The binder covers a mostly helical face of FliS, the flagellar secretion chaperone of Vibrio breoganii. Leucines and a tryptophan give this surface a nonpolar middle, with charged and polar side chains around it. The binder is a 67-residue minibinder with two helices and an N-terminal loop.

Target sequence: MLLSQFESGQDAYTKTQVEGVTSVSSPIECSAMVHQKIVDELNVLVEAIKDQDIKLKTVKSQRVIELIAGLDATLDLDAGDLVVTLHKLYEHTIQLVSLASIRMDVALITEAQELMDGLMVGWEGAMNNAQSQKPVGI

Starting binder: MSLFFSIYQSKSDPDFLRYVLRGFENAYEHLKRKLKKDPERKEERIELIEYLSGAMKEIREIIKKNQ

Computed backbone of the complex, before any changes:
């Protein structure tokens, strides 16, 4: 359930969610789990737009934006080109989701999905390596 | 949790850096395809492509130095 503990607010995410994530074992696993959650929510958002479900679309677009903004807010932009590049990708993805929600435009969400899926290849591989040391269970 | 922590702590792990490199390469190729097909937001996509190019070059250099 640690992925379901990911935070949308600035005040709560550093105390409760960080402690929960560190008990899981590594920052790589936490990052991979957040990216997977974003991809999952984007899939729901695509269907909400297709179904013209305005309430669900609004809730899910806000949730996706909050998740990405949370990742973005923890970046130390002085750390190098990799971190600046991640920041720019997160900003762009937030803008795509925002515009897609306004326009009810699935193609913009698909673009956001492709960007997040591309990033997730590395994180998912690292997460799977770390999790292969843990039994699937309870 | 911060993606920064994951990348920063894994800078000496060449396998993880290759995974990050592949992720950036995928994003780079996607943006190049969209740049050809969609004139809207072209300047933003060009900027991202430039950031990705720089980051990929840095990652390749780190991997090379660790060999």
């Amino acid at each position: 359930m640690l992925l379901s503990q990911f935070e949308s607010g600035q005040d709560a995410y550093t105390k409760t969610q960080v402690e929960g994530v560190t008990s899981v074992s590594s920052p790589i696993e936490c990052s991979a789990m957040v990216h997977q959650k974003i991809v999952d929510e984007l899939n729901v958002l695509v269907e909400a737009i297709k179904d013209q479900d305005i309430k669900l679309k609004t809730v899910k677009s806000q949730r996706v934006i909050e998740l990405i903004a949370g990742l973005d807010a923890t970046l130390d932009l002085d750390a190098g080109d990799l971190v600046v590049t991640l920041h720019k990708l997160y900003e762009h993805t937030i803008q795509l989701v925002s515009l897609a929600s306004i326009r009810m435009d699935v193609a913009l969400i698909t673009e956001a999905q492709e960007l997040m899926d591309g990033l997730m290849v590395g994180w998912e591989g690292a997460m799977n390596n770390a999790q292969s040391q843990k039994p699937v269970g309870i | 949790m911060s993606l920064f922590f994951s990348i920063y702590q894994s800078k000496s792990d060449p396998d993880f850096l290759r995974y990050v490199l592949r992720g950036f390469e995928n994003a780079y190729e996607h943006l190049k395809r969209k740049l050809k097909k969609d004139p809207e937001r072209k300047e933003e996509r060009i900027e991202l492509i430039e950031y990705l190019s720089g980051a990929m070059k840095e990652i390749r250099e780190i991997i090379k130095k660790n060999q």

Every structure and every verdict on binding here comes from prediction, with nothing measured. Each round alters the incumbent, the best design so far. Changed residues always belong to the binder, and the partners they touch belong to the target.

## Round 1: S10E, F16L, E44S

Binder S10 has no steady partner, F16 rests against target I28 and A126, and E44 hydrogen-bonds to H92. With all three replaced, the prediction is essentially level, and the incumbent stays. L16 retains I28 while S44 only grazes H92, suggesting that the lost contacts matter little.

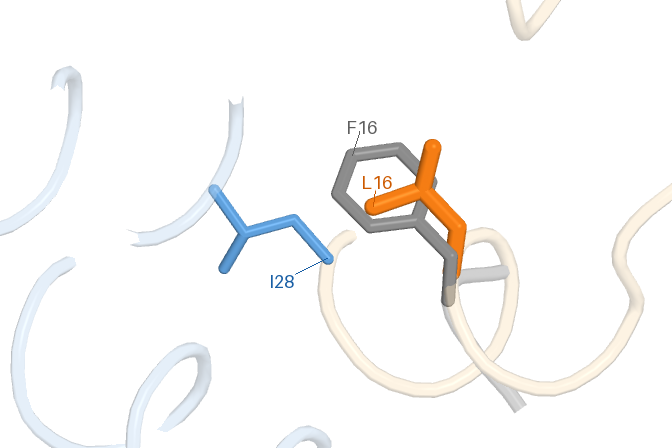
F16L beside target I28, with the old side chain gray, the new one orange and target residues blue. In every panel, a dashed line is a polar contact in that particular model; only those that persist from model to model count as bonds in the text.

## Round 2: F24M, R33K, E40Y, Y51D

F24 sits among target L82, T85, L86, L89 and L119, and R33 grazes E114. E40 forms a salt bridge with R103, while Y51 touches V84, T85 and K88. The predicted effect is strongly negative, and no reliable pose emerges. Disturbing nonpolar packing and a charge pair together may be too much, but no single change can be blamed.

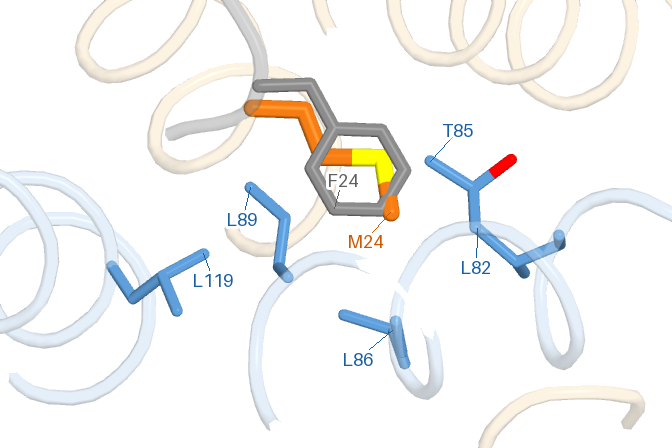
F24M with target L82, T85, L86, L89 and L119.

## Round 3: Y19H

Y19, on the first helix, lies over target G122. Histidine makes no clear predicted difference and is not kept. It covers G122 and G125, so a smaller ring apparently serves equally well on this flat patch.

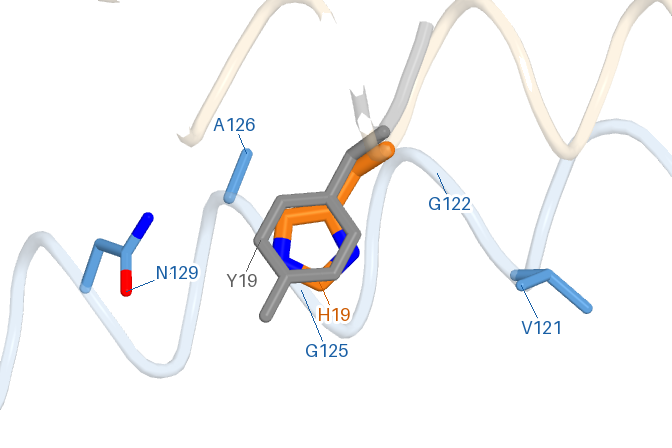
Y19H near target G122 and G125.

## Round 4: H30T

H30, further along that helix, touches target E111, E114 and L115 and hydrogen-bonds to E114. Threonine comes out ahead in the prediction and enters the incumbent. It preserves the hydrogen bond and the L115 contact, while binder R33 gains a salt bridge to E114. The shorter side chain may give the arginine room to reach the acid.

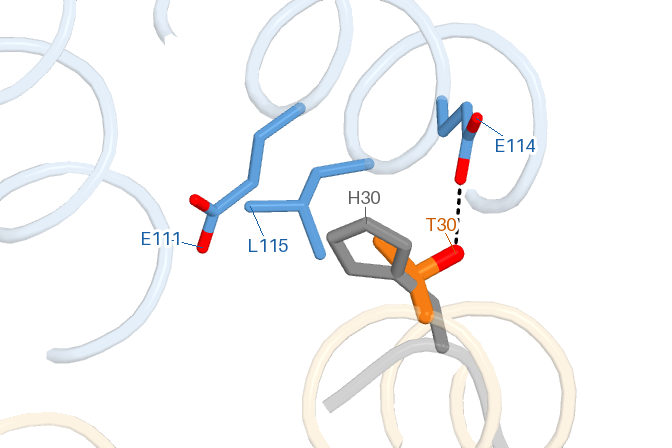
H30T with target E111, E114 and L115.

## Round 5: D13Y, G23F, F24V

D13 hydrogen-bonds to target N129, G23 skims G118, L119 and G122, and F24 occupies the leucine patch. This variant falls far behind in the prediction, without a dependable pose. A phenyl ring at 23 could crowd the closely approaching target helix, though the other changes may contribute.

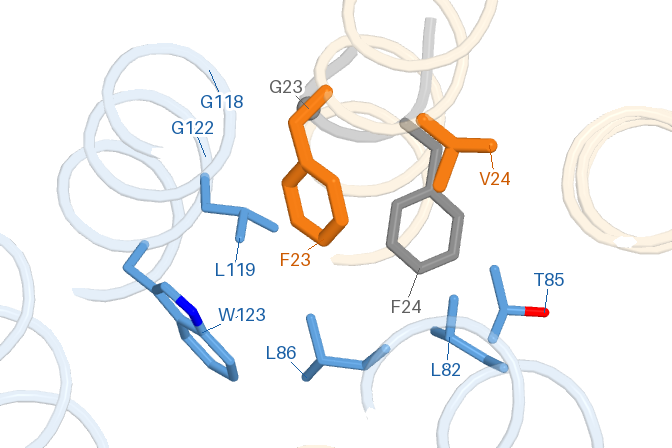
G23F and F24V near target L82, L86, G118, L119 and G122.

## Round 6: D13Y, R33Y, L48Y

D13 bonds to target N129 and R33 pairs with E114, while L48, on the second helix, nestles against K88, L89 and H92. The predicted effect of three tyrosines is strongly negative. No pose is trustworthy, so lost polar bonds and excess bulk both remain possible causes.

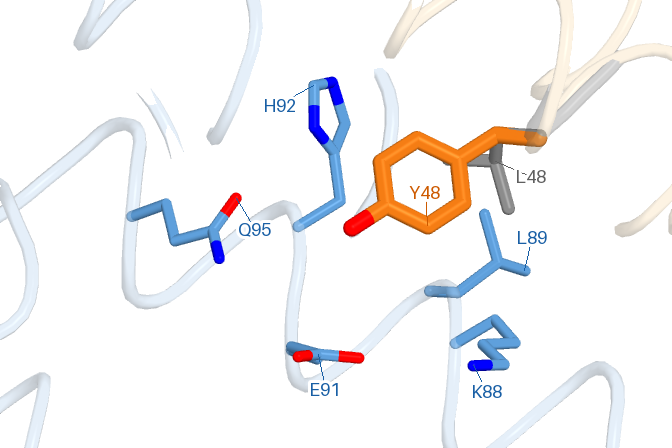
L48Y with target K88, L89 and H92.

## Round 7: Y19L, L31N, Y51S

In the incumbent, Y19 reaches target G125, A126 and N129, L31 touches H92 and L115, and Y51 contacts V84, T85 and K88. The variant comes out behind in the prediction, and its pose shifts. L19 meets G122 and A126, and S51 hydrogen-bonds to T85, but N31 makes only glancing contact. Placing a polar amide beside L115 is one plausible cost.

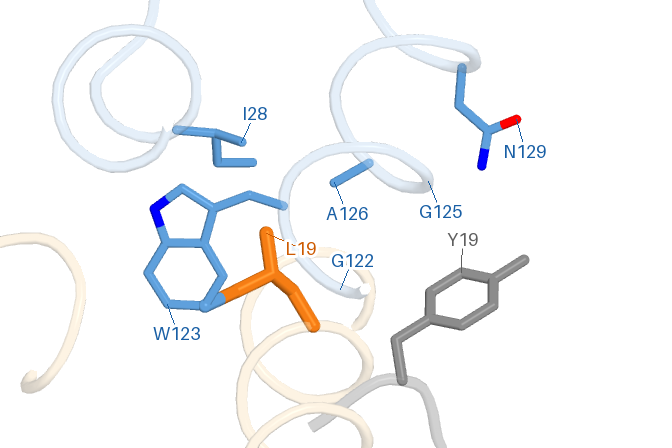
Y19L near target G122 and A126.

## Round 8: D15P, E44T, R45K, Y51D

D15 grazes target N129, E44 now lacks a steady partner, R45 pairs with E111, and Y51 lies along V84, T85 and K88. The predicted effect is positive, and all four changes are carried forward. D51 forms a salt bridge with K88, T44 and K45 touch H92, and K45 keeps the E111 pairing. Better charge matching may help, although credit cannot be divided. Evidently Y51D, also present in round 2, is not harmful in every setting.

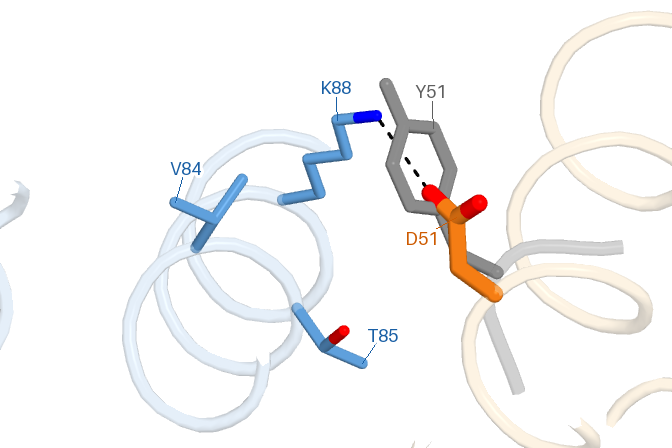
Y51D with target V84, T85 and K88.

## Round 9: Y8E, Y19G, E58R

Neither Y8 nor E58 holds a steady contact, while Y19 covers target G122, G125 and A126. The combination comes out ahead in the prediction and becomes the incumbent. E8 and G19 merely brush the target, and R58 has no steady partner, so contacts explain little. Arginine may relieve repulsion from target D81, which lay near E58 at the start.

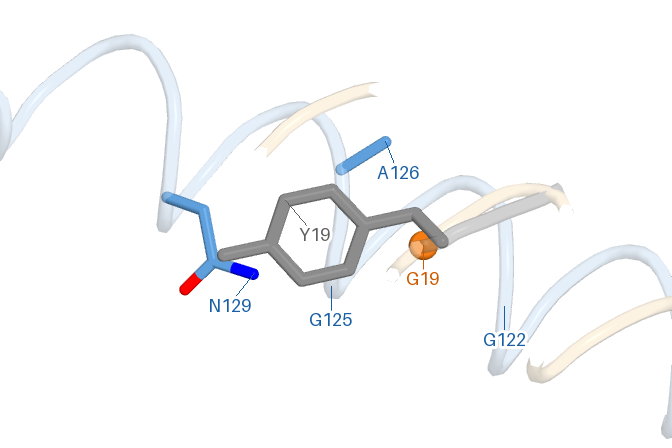
Y19G near target G122, G125 and A126.

## Round 10: L3Y, F16E, E40D, K45W

Binder L3 touches target S31 and W123, and F16 touches I28. E40 lies against L99 and L108 while pairing with R103, and K45 pairs with E111. The prediction puts this variant far behind. Y3 moves to P27, E16 loses I28, D40 loses its partners, and W45 offers E111 a hydrogen bond without a charge. The combined loss of salt bridges and nonpolar contact probably accounts for the drop.

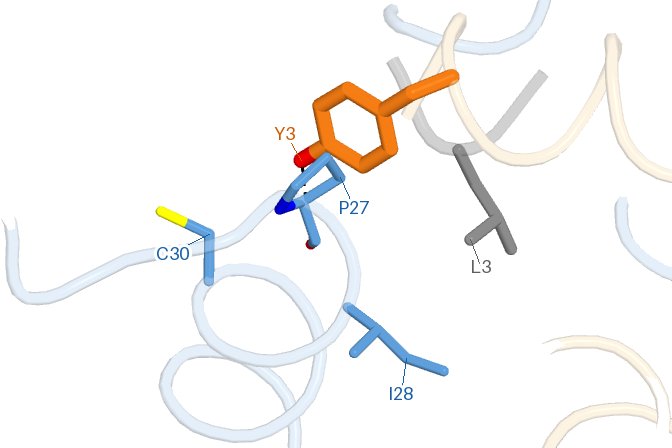
L3Y near target P27, I28 and C30.

## Round 11: F4H, E8M, F24Y

F4 leans on target D76, E8 skims A79, and F24 now contacts L119. The predicted effect is neutral, leaving the incumbent in place. H4 meets L75, and Y24 lies among the leucines, hydrogen-bonding to the backbone of L82 and L86. Those bonds may only repay the cost of burying a hydroxyl.

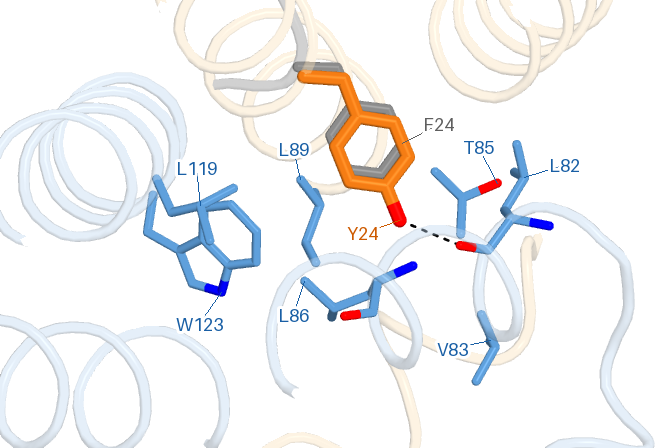
F24Y among target L82, L86, L89 and L119.

## Round 12: F4S, R22K, F24I, R41L

F4 touches target D76, R22 touches G122, and F24 touches L119. R41 hydrogen-bonds to H92 and runs past Q95 and L99. The variant draws level in the prediction and is not adopted. S4 bonds to the D76 backbone, K22 keeps G122, I24 meets L82, and L41 meets H92 and L96. Position 24 therefore seems not to require an aromatic ring.

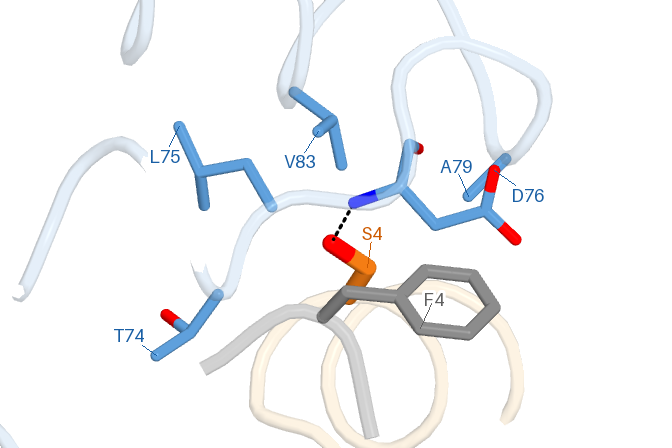
F4S near target D76 and V83.

## Round 13: F4R, S6I, D38V, R41T

F4 contacts target D76, and S6 touches P27 and bonds to the I28 backbone. D38 sits near the like-charged E111, and R41 spans H92, Q95 and L99. Here the predicted effect is negative, even though R4 pairs with D76 and V38 removes the repulsion. I6 loses the backbone bond and T41 reaches only H92, losses that may outweigh the improved electrostatics.

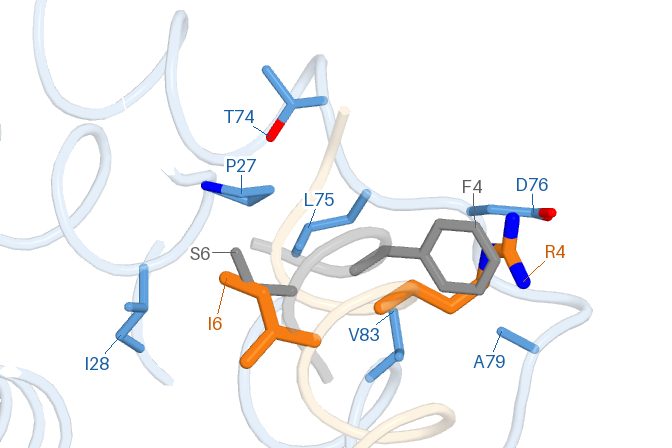
F4R and S6I near target P27, I28, D76 and A79.

## Round 14: P14L, G23A, A55H

P14 has no steady partner, G23 skims target G118, L119, G122 and W123, and A55 grazes L82 and T85. The design comes out ahead in the prediction, and all three changes are kept. A23 settles against L119 and W123. H55 touches L82 and hydrogen-bonds to T85 and the D81 backbone, while L14 stays clear of the target. Filling two loosely fitted spots is the likely benefit, though neither is tested alone.

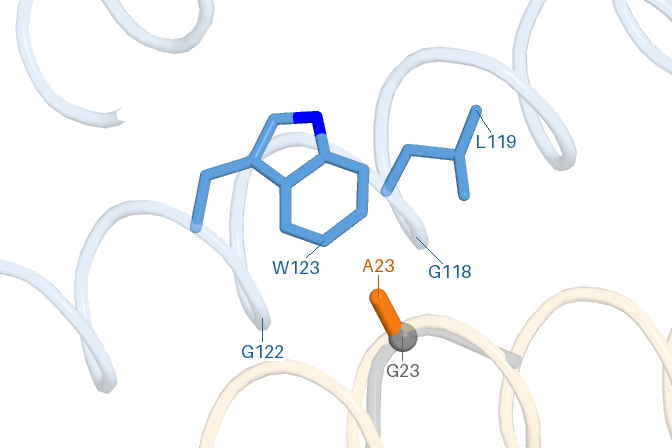
G23A with target G118, L119, G122 and W123.

## Round 15: F4M, A23M, A27G, E40M

F4 touches target D76 and A79, A23 touches L119 and W123, A27 touches L89, and E40 pairs with R103. The predicted effect is negative. The methionines keep the same neighbors, but M40 cannot form the salt bridge, and G27 gives up L89. Either loss could matter, as could crowding at 23 or glycine's tendency to loosen a helix.

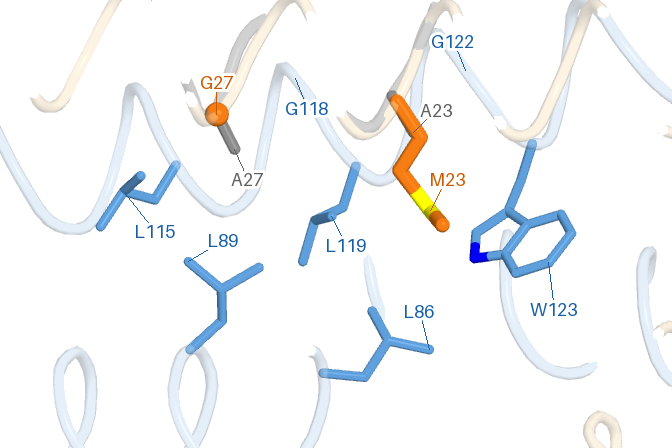
A23M and A27G near target L89, L115, L119 and W123.

## Round 16: R22K, R33V, L48W

R22 lies over target G122, R33 pairs with E114, and L48 contacts K88, L89 and H92. This set comes out far behind in the prediction. V33 loses the salt bridge, and W48 no longer touches L89. Since R22K was tolerated in round 12, suspicion falls on positions 33 and 48, which also changed together in round 6.

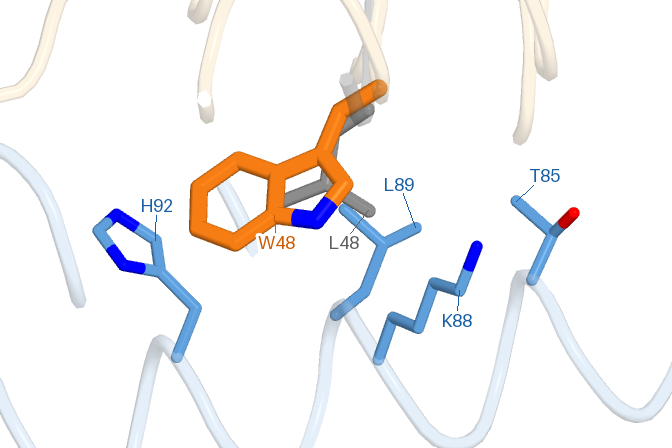
L48W with target K88, L89 and H92.

## Round 17: L3P, F4V, F5T

Binder L3 touches target I28, S31 and L75 and shares a backbone hydrogen bond with T74. F4 contacts D76 and A79, while F5 sits among I28, V83, L86 and W123. The prediction hardly moves, so the incumbent stands. P3 keeps I28 and S31, V4 takes over V83, L86 and W123, and T5 turns to D76. The loop seems to compensate by rearranging.

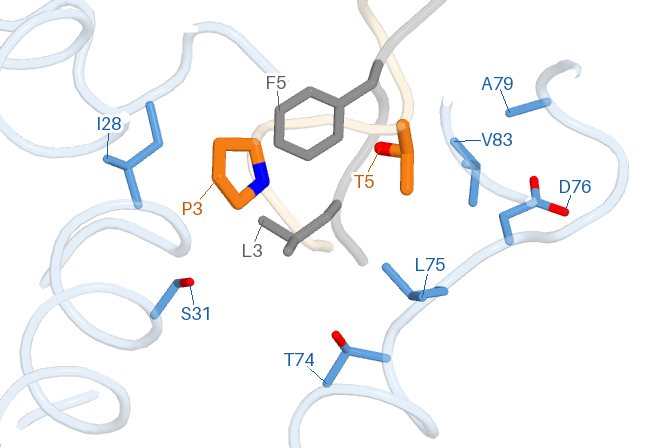
L3P and F5T near target I28, S31, D76 and V83.

## Round 18: L3P

The same leucine, with its backbone bond to target T74, is now replaced alone. The predicted effect is neutral, and the change is not retained. Proline touches only I28 and loses the bond, which thus appears dispensable.

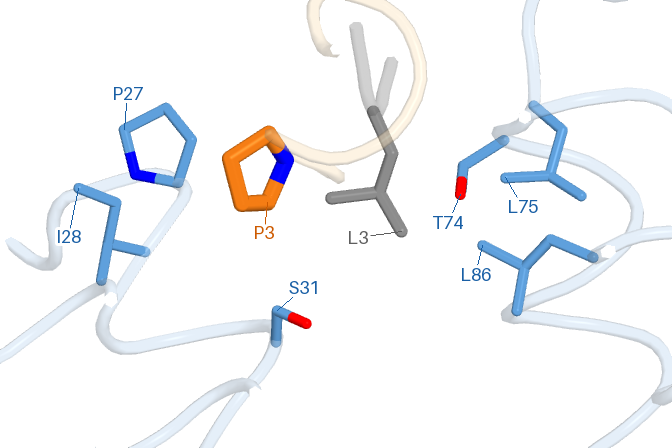
L3P near target I28, S31, T74 and L75.

## Round 19: G19L, K34N, R41E, H55Q

G19 skims the target around G122, K34 pairs with E114, R41 bonds to H92, and H55 bonds to D81 and T85. The variant comes out behind in the prediction. L19 meets G125 and E41 bonds to Q95, but N34 loses the salt bridge and Q55 loses the histidine's hydrogen bonds. Binder R58 also loses a pairing with D81, so a thinner polar network is the likely cause.

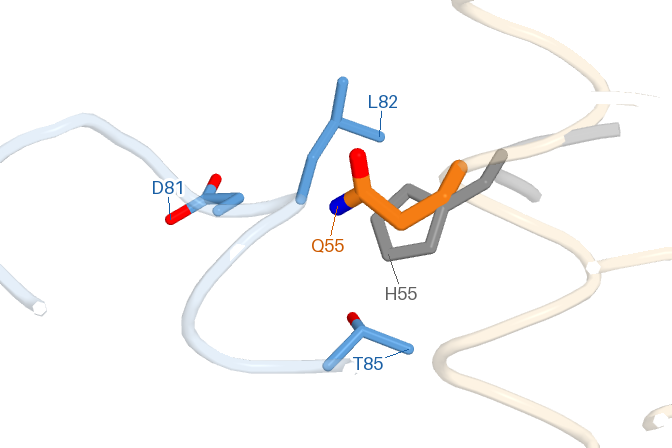
H55Q with target D81, L82 and T85.

## The resulting design

The round 14 design is the best overall, far ahead of the start in the prediction and with a confidently modelled interface. It carries the changes from rounds 4, 8, 9 and 14.

Final binder: MSLFFSIEQSKSDLPFLRGVLRAFENAYETLKRKLKKDPERKETKIELIEDLSGHMKRIREIIKKNQ

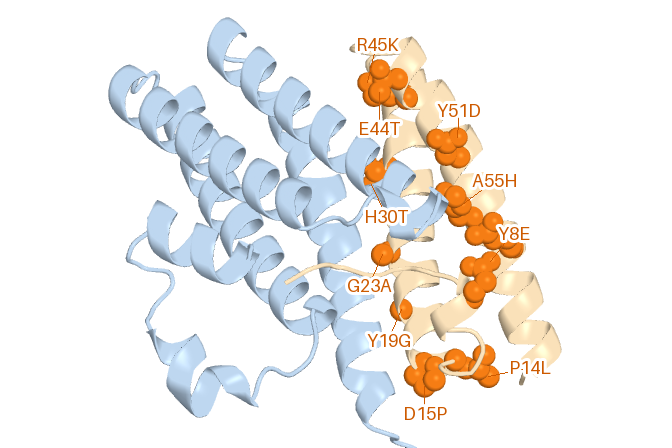
The final complex, with the target pale blue, the binder pale orange and side chains that differ from the start as orange spheres.

## What the target asks of a binder

The predictions favor closely fitted nonpolar side chains in the middle of the interface. Binder A23, A27, L31, L48 and L52 cover target L89, L115, L119 and W123, with F5 and V20 also meeting W123. Position 24 accepts phenylalanine, tyrosine or isoleucine, whereas methionine and valine appear only in combinations that fare badly. Position 19 needs no large side chain, and the N-terminal loop tolerates several replacements.

Around this middle, the predictions favor complementary charge. Binder R33 and K34 pair with target E114, K45 with E111, R58 with D81, E40 with R103, and D51 with K88. Threonine at 30 is the one isolated gain, and histidine at 55 supplies hydrogen bonds to target D81 and T85.

The changes to avoid are bulk at 23, aromatic rings at 48, a polar residue at 31, and loss of the salt bridges at 33 and 40. Each was tried only alongside other changes, so these cautions are inferences from predicted outcomes.